Scientist: A tryptophan on an exposed strand marks this site on an NYN domain-containing protein from a Gammaproteobacteria bacterium.

The target reads: MPGLLSWRSTVVREYRPAGAEVALLIDFPWLVRGVESGVDCEGLFRFAGERGKVVAANAYADWDADDLSGHRAALRGLGVEAVQVPGRSDPKREVCMRMAIDAVDLMWTAPQVGVYVVVAADGRLFPALNALRRGGRKVVGMWPAGRWS

Our 64-residue minibinder starts as: NSYKLREADGYYILSIYPDDPDESFDDEVVIFLKPNPADRELLARLIEAVENGATLAEIREMLQ

Computed backbone of the complex, before any changes:
């Protein structure tokens, strides 16, 4: 397939104010509920690691939800933090708010993170993604496709 | 926008790179597809859309 040969070289070396380490931020209910054949958390982590050393890895959810709680052990085995978000009337908003706050906070608390791998498609995240890019960080969106939703 | 396609770990992996980073919230979007008939058809439609100048917003809508 054309175009595959140099994708690794385009992401990491173009950052100037930020380092080459990676943050992986996962809208977990969106990911799990969009994937009919099961979630490949190990694959996601491995793909993020191709961008650099993953030094922050967070999955955001109400972990009391029946369809989500069973994934905590696999996430722990990968070093992905299961970040609890309130199970309120709009849980998608709660996830997006916490992800956005954490993403912007990481620019200040972990300045060596130069690549943000964001497993989410909610447009409410766009202001945070834009702030990351204005701060000189690279944003890589990872989007499930097809019957994943 | 330009794209790259590879196969790994039982997925087709499509990377889309926006031509104008100032008009995108992402520097790269990576789409994971399975090698089944429906996802192969979707993959072909995604590639055609990128080749015809589709924006990332339009690509996102195709995945809904």
């Amino acid at each position: 397939m054309p175009g595959l040969l140099s994708w690794r070289s385009t992401v990491v070396r173009e950052y100037r104010p930020a380092g080459a380490e990676v943050a992986l931020l996962i809208d977990f209910p969106w990911l799990v509920r969009g994937v009919e054949s099961g979630v490949d958390c190990e694959g996601l982590f491995r793909f993020a690691g191709e961008r650099g050393k993953v030094v922050a890895a967070n999955a955001y959810a109400d972990w009391d939800a029946d369809d989500l709680s069973g994934h905590r052990a696999a996430l722990r085995g990968l070093g992905v933090e299961a970040v609890q978000v309130p199970g309120r009337s709009d849980p998608k908003r709660e996830v997006c708010m916490r992800m956005a706050i954490d993403a912007v906070d990481l620019m200040w608390t972990a300045p060596q993170v130069g690549v943000y791998v964001v497993v989410a498609a909610d447009g409410r995240l766009f202001p945070a993604l834009n702030a990351l890019r204005r701060g000189g960080r690279k944003v890589v969106g990872m989007w499930p496709a097809g019957r994943w939703s | 926008n330009s794209y790259k396609l590879r196969e790994a770990d039982g997925y087709y992996i499509l990377s889309i790179y926006p031509d104008d980073p100032d008009e995108s919230f992402d520097d790269e979007v990576v789409i994971f597809l399975k090698p089944n008939p429906a996802d192969r058809e979707l993959l072909a439609r995604l590639i055609e859309a990128v080749e015809n100048g589709a924006t990332l917003a339009e690509i996102r809508e195709m995945l809904q």

Colleague: That is the target's Trp143. The binder's third strand pairs with the target's backbone from Val139 to Ala145, flanked by target side chains such as Phe47, Arg51, Phe126 and Arg133. Every structure and binding effect here is computed, not measured in a laboratory.

Scientist: Taking mutations in the binder, what is the verdict on Ser24→Pro?

Colleague: Neutral, by prediction. This loop residue trades a backbone hydrogen bond to the target's Arg133 for packing against Phe126 and Leu129. Nearby gains and losses seem to cancel, and the starting design remains the current lead.

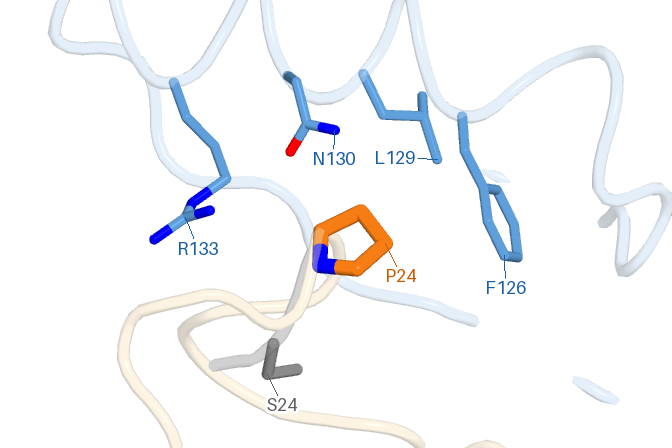
Ser24→Pro near the target's Phe126, Leu129 and Arg133, with the old side chain gray, the new one orange and target residues blue. The close-ups each come from a single predicted structure, whose polar contacts are dashed; the description keeps to bonds found in a majority of the models.

Scientist: Would Glu28→Asp strengthen the grip?

Colleague: No, the predicted grip is far weaker. Glu28, on the pairing strand, makes a salt bridge with the target's Arg51 and backbone bonds with Val139 and Gly141. The variant has no reliable placement. Aspartate keeps the charge but is one carbon shorter, so reach may matter.

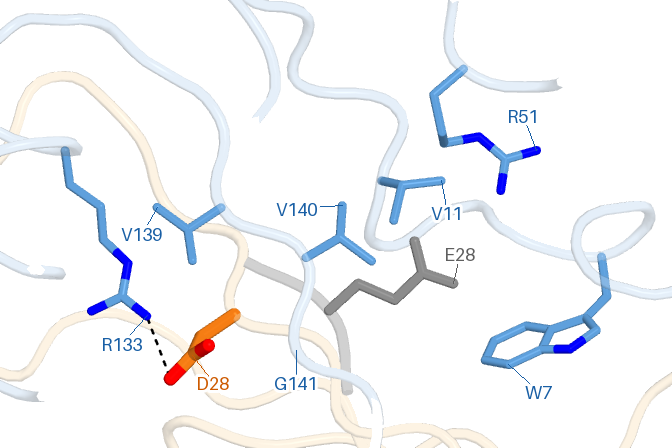
Glu28→Asp beside the target's Arg51 and Val139 to Gly141.

Scientist: Does Glu28→Thr make it bind better?

Colleague: No, it is predicted to bind far worse, again without a dependable fit. Threonine generally suits strands, but it offers the target's Arg51 neither charge nor reach.

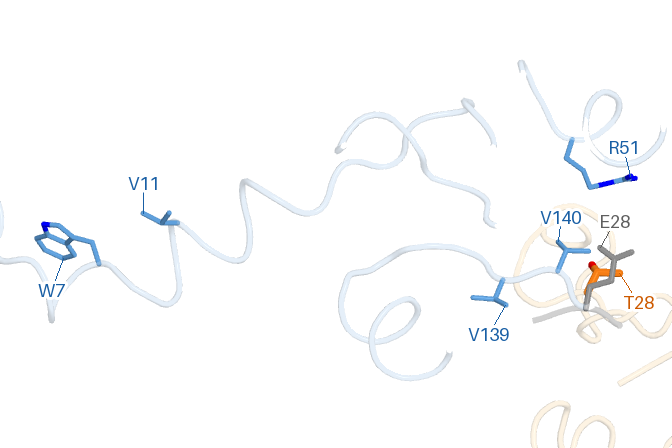
Glu28→Thr near the target's Arg51, Val139 and Val140.

Scientist: Do Asp39→Glu and Leu63→Phe together weaken or strengthen the grip?

Colleague: They weaken it greatly in the model. Asp39, in the first helix, only grazes the target's Ala145 and Gly146, while Leu63, in the second, rests on Trp143. A ring might crowd that spot, but the variant's placement is uncertain and neither mutation is isolated.

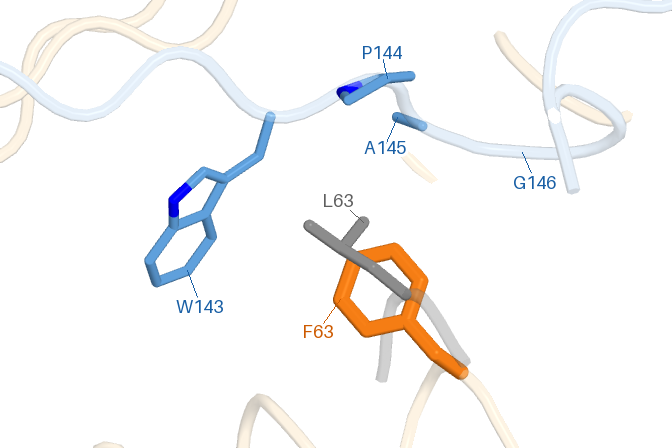
Leu63→Phe, overlaid on the earlier pose, by the target's Trp143 and Ala145.

Scientist: What verdict would you give Glu28→Asp with Val30→Ala?

Colleague: Unfavourable; predicted binding goes down and no clear docking emerges. Val30 makes backbone bonds with the target's Gly141 and Trp143, which alanine could also form. The drop is milder than with Asp28 alone, for reasons the contacts don't reveal.

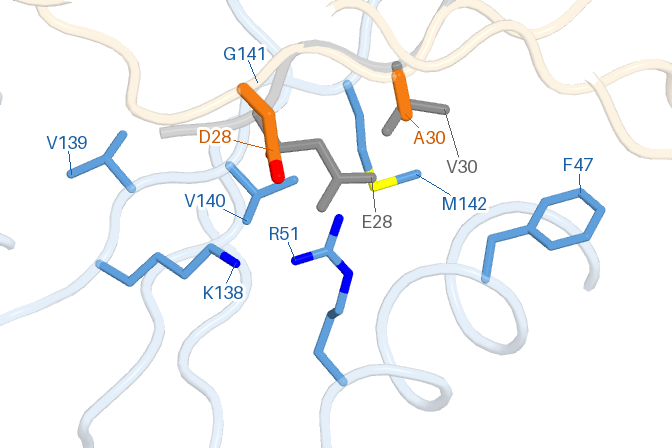
Glu28→Asp and Val30→Ala along the target's Val139 to Met142, with Phe47 and Arg51.

Scientist: Verdict on Arg6→Tyr with Tyr11→Ala?

Colleague: Strongly detrimental, as computed. Arg6, on the first strand, forms a salt bridge with the target's Glu50, and Tyr11, on the second, brushes Asp40. Losing the charge or the ring could explain why the model cannot place this variant securely.

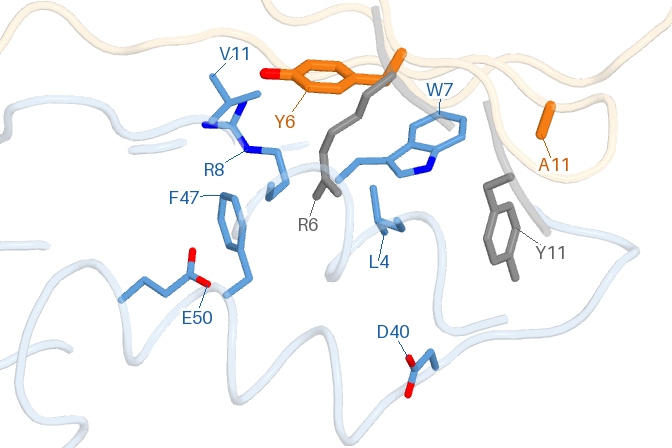
Arg6→Tyr and Tyr11→Ala near the target's Asp40, Phe47 and Glu50.

Scientist: Would Lys34→Asp with Leu42→Tyr tighten the hold?

Colleague: No, the predicted hold is much looser, with no trustworthy pose. Lys34, in a loop, hydrogen-bonds to the target's Ser37, and Leu42, in the first helix, hardly meets Ala145. Either the shorter, oppositely charged side chain or the added bulk might be responsible.

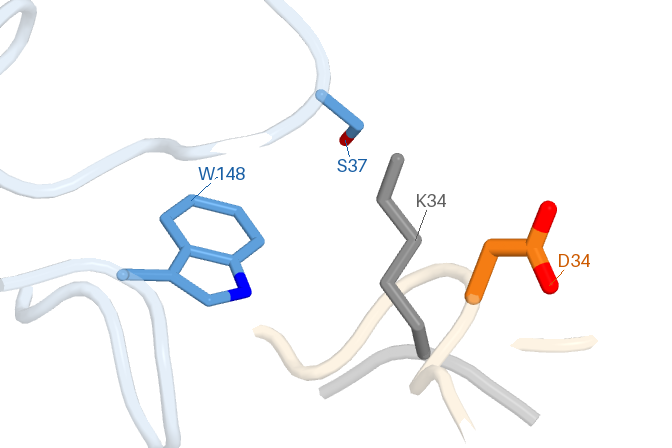
Lys34→Asp, overlaid on the earlier pose, near the target's Ser37 and Trp148.

Scientist: Do Glu28→Gln and Leu63→Met improve binding?

Colleague: No, it is predicted to be worse, and the docking is unresolved. Glutamine has glutamate's length but no charge for the target's Arg51, and methionine puts a more flexible chain where leucine meets Trp143. Either could contribute. The starting design is still the current lead.

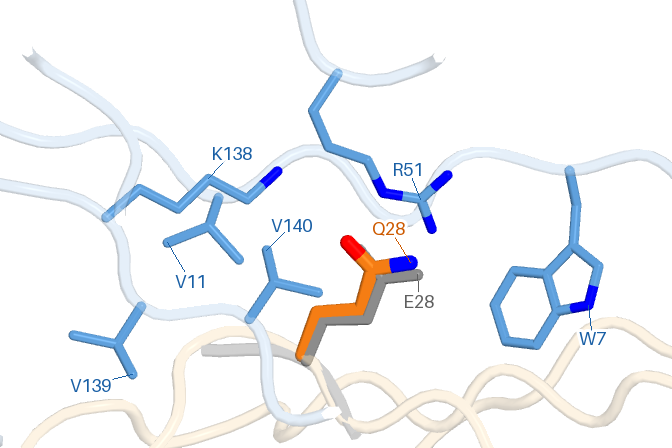
Glu28→Gln near the target's Arg51, Val139 and Val140.

Scientist: Does Ser24→Pro with Asp27→Glu weaken or strengthen the grip?

Colleague: It greatly strengthens the predicted grip, and this variant becomes the current lead. The pose shifts, with the pairing strand sliding by one residue. Glu27 leaves the target's Arg133 and takes over Glu28's salt bridge to Arg51 and its backbone bonds. The binder's Asp26 inherits the Arg133 salt bridge, and Glu23 bonds to that arginine through the backbone. Pro24 packs against Phe126 and Leu129, while the salt bridge from the binder's Asp9 to Arg46 is lost.

Since Pro24 alone is neutral, the longer acid probably favours the new alignment, though it may need the proline's help.

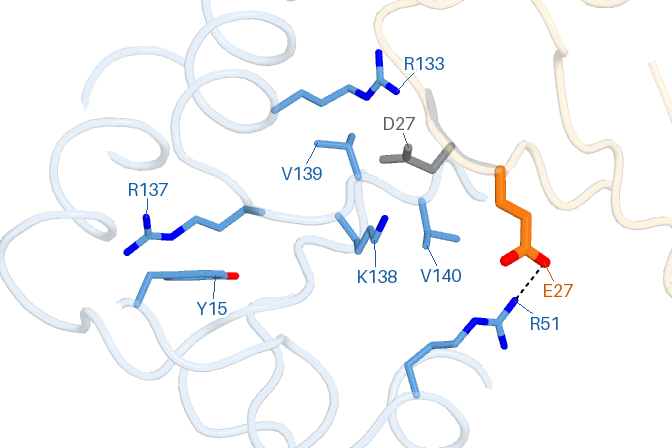
Asp27→Glu among the target's Arg51, Arg133 and Lys138 to Val140.

Scientist: What verdict would you give Val29→Glu with Leu63→Met?

Colleague: Very unfavourable; predicted binding falls and the placement becomes doubtful. After the shift, Val29 makes the backbone bonds with the target's Gly141 and Trp143. Glutamate favours strands less and may bury a charge there, but the change to Leu63 could also be to blame.

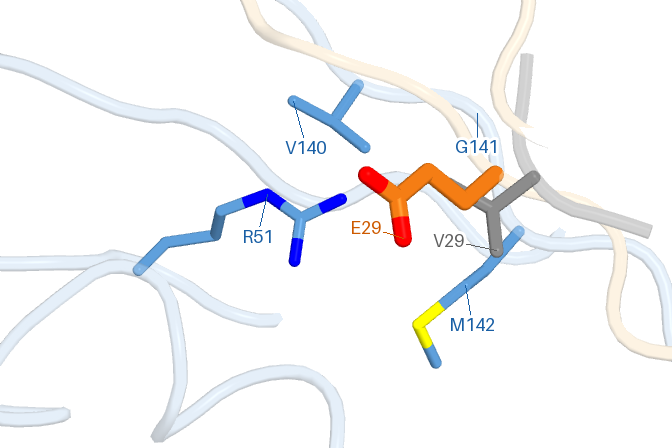
Val29→Glu, overlaid on the earlier pose, by the target's Arg51 and Val140 to Met142.

Scientist: Verdict on Glu28→Phe?

Colleague: Beneficial in the prediction, and it becomes the current lead. With Glu27 now serving the target's Arg51, Glu28 merely lies against Gly141. Phenylalanine keeps that contact and adds Trp143, plausibly because glycine leaves room for a ring to reach the tryptophan. The position that seemed to need glutamate has a different job in this alignment.

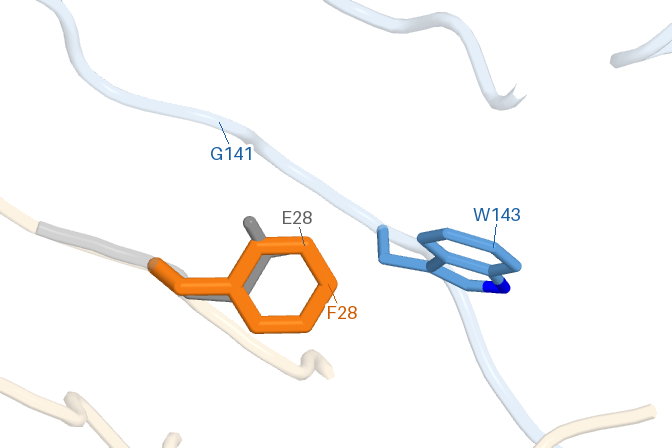
Glu28→Phe against the target's Gly141 and Trp143.

Scientist: Would Asp26→Glu with Glu27→Tyr strengthen the grip?

Colleague: No, the modelled grip is far weaker, with no settled pose. Both mutations alter salt-bridging residues: tyrosine removes the charge facing the target's Arg51, and the longer acid at 26 may fit less well by Arg133 and Lys138. Their effects cannot be separated.

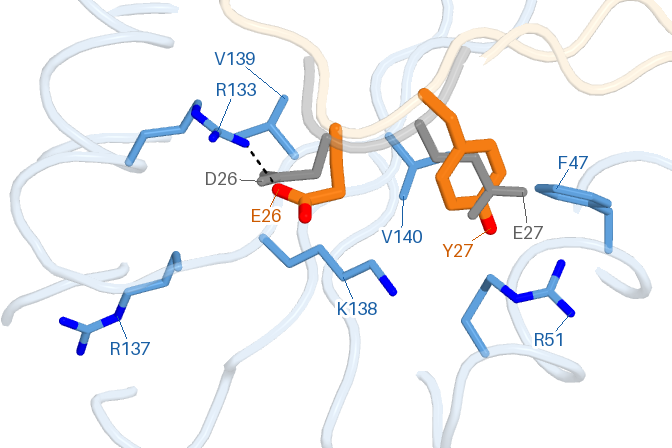
Asp26→Glu and Glu27→Tyr near the target's Arg51, Arg133 and Lys138.

Scientist: Do Glu23→Asp and Asp39→Glu make it bind better?

Colleague: Yes, predicted binding goes up, making this the current lead. Asp23 retains the loop's backbone bond to the target's Arg133. Glu39 rests against Gly146, which the shorter aspartate only skims. The binder's Arg60 also gives up Trp143 and gains a hydrogen bond to the backbone of Ala121. These small changes don't show which mutation helps.

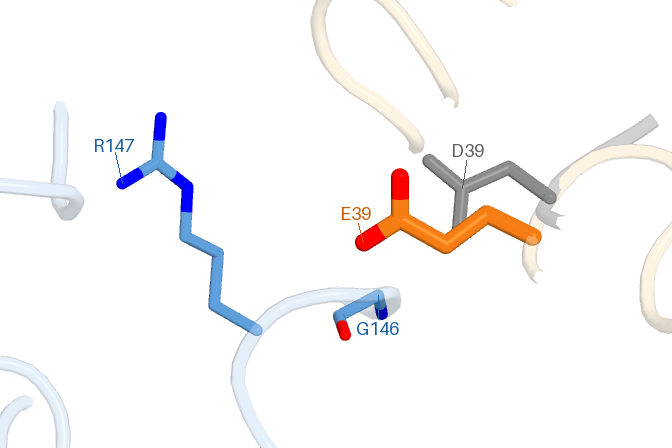
Asp39→Glu beside the target's Gly146 and Arg147.

Scientist: Do Phe25→Trp and Leu63→Val weaken or strengthen the hold?

Colleague: They weaken it sharply, by prediction. In the loop, Phe25 sits among the target's Phe126, Leu129, Val139 and Gly141. Tryptophan picks up Val118 and Val140 but loses Phe126, while Val63 still touches Trp143. The binder's Arg6 also comes close to the like-charged Arg51. Repulsion or poorer packing may outweigh the added contacts.

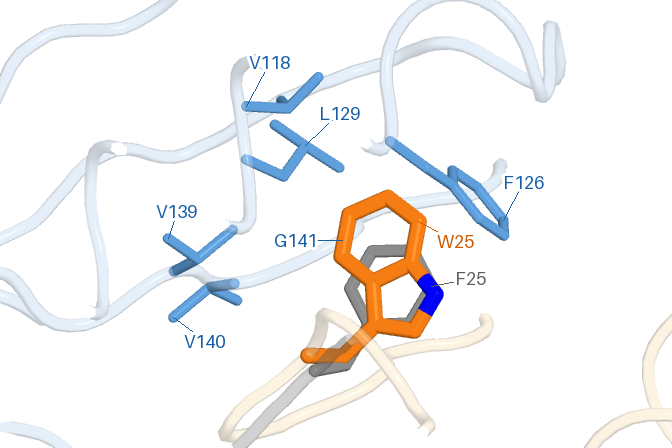
Phe25→Trp, with the old binder overlaid on the new pose, among the target's Val118, Phe126, Leu129 and Val139.

Scientist: What verdict would you give Glu39→Leu with Leu63→Phe?

Colleague: Very unfavourable; computed binding goes down. Leu39 has no lasting contact to replace the one with the target's Gly146, though Phe63 keeps Trp143 and adds Ala145. The binder's Arg60 moves from Phe126 to Trp143, and Arg6 again nears Arg51. Any of these might contribute.

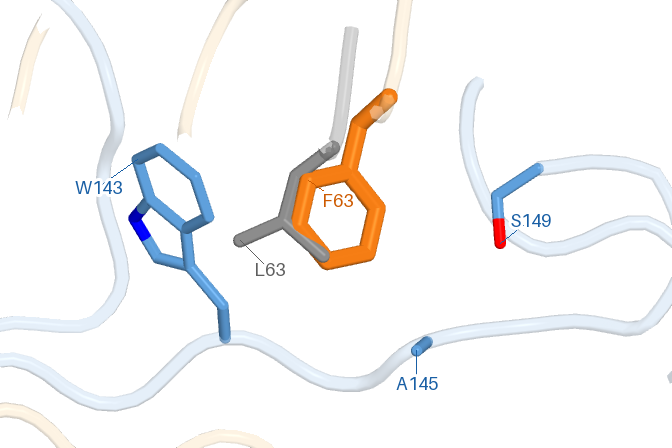
Leu63→Phe next to the target's Trp143 and Ala145.

Scientist: Verdict on Phe32→Tyr with Gln64→Lys?

Colleague: Neutral in the model, so the current lead stays. Tyr32, on the pairing strand, keeps the target's Ala145 and adds Gly146. The terminal Lys64 leans on Trp143, which glutamine scarcely reaches. Both spots appear tolerant, unless the effects offset each other.

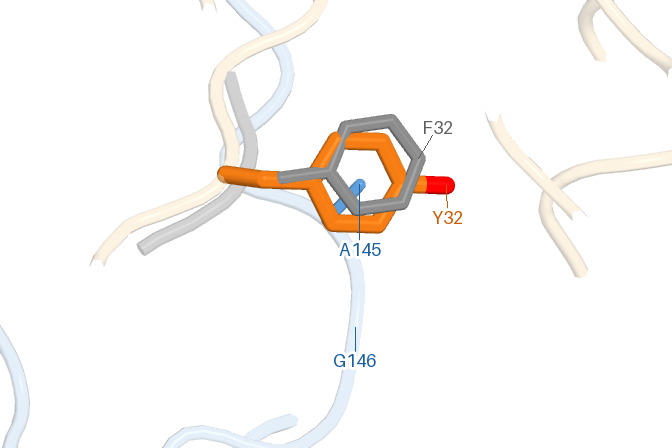
Phe32→Tyr beside the target's Ala145 and Gly146.

Scientist: Which design is best overall?

Colleague: The one carrying Glu23→Asp, Ser24→Pro, Asp27→Glu, Glu28→Phe and Asp39→Glu. It is predicted to bind far better than the start, with a confidently modelled interface.

Its sequence is: NSYKLREADGYYILSIYPDDPDDPFDEFVVIFLKPNPAERELLARLIEAVENGATLAEIREMLQ

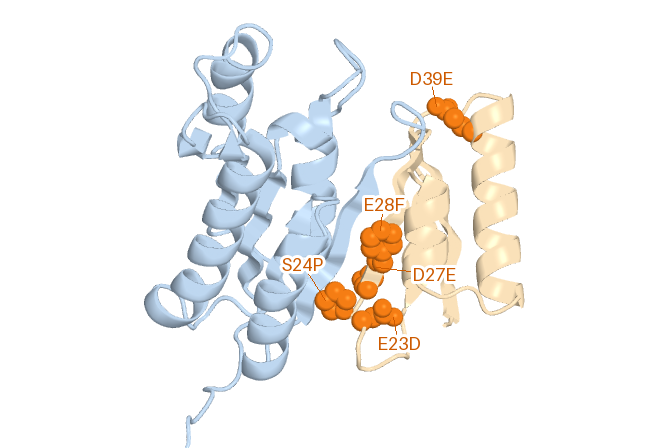
The final complex, with the target pale blue, the binder pale orange and side chains that differ from the start as orange spheres.

Scientist: So what does this target want from a binder?

Colleague: The predictions favour a strand paired with the target's Val139 to Ala145, with hydrophobic, strand-forming residues at binder positions 29 and 31, the latter against Phe47 and Met142. They favour aspartate at 26 for the target's Arg133, glutamate at 27 for Arg51, and arginine at 6 for Glu50. The binder's Pro24 and Phe25 cover the target's Phe126 and Leu129, while Phe28 and Leu63 meet Trp143.

They argue against shortening or neutralising whichever glutamate faces Arg51. More tentatively, because these changes come in pairs, they disfavour a charge at 29, a larger ring at 25 and replacing Leu63. Check the strand's alignment before choosing any side chain, since a one-residue slide changes what each position faces.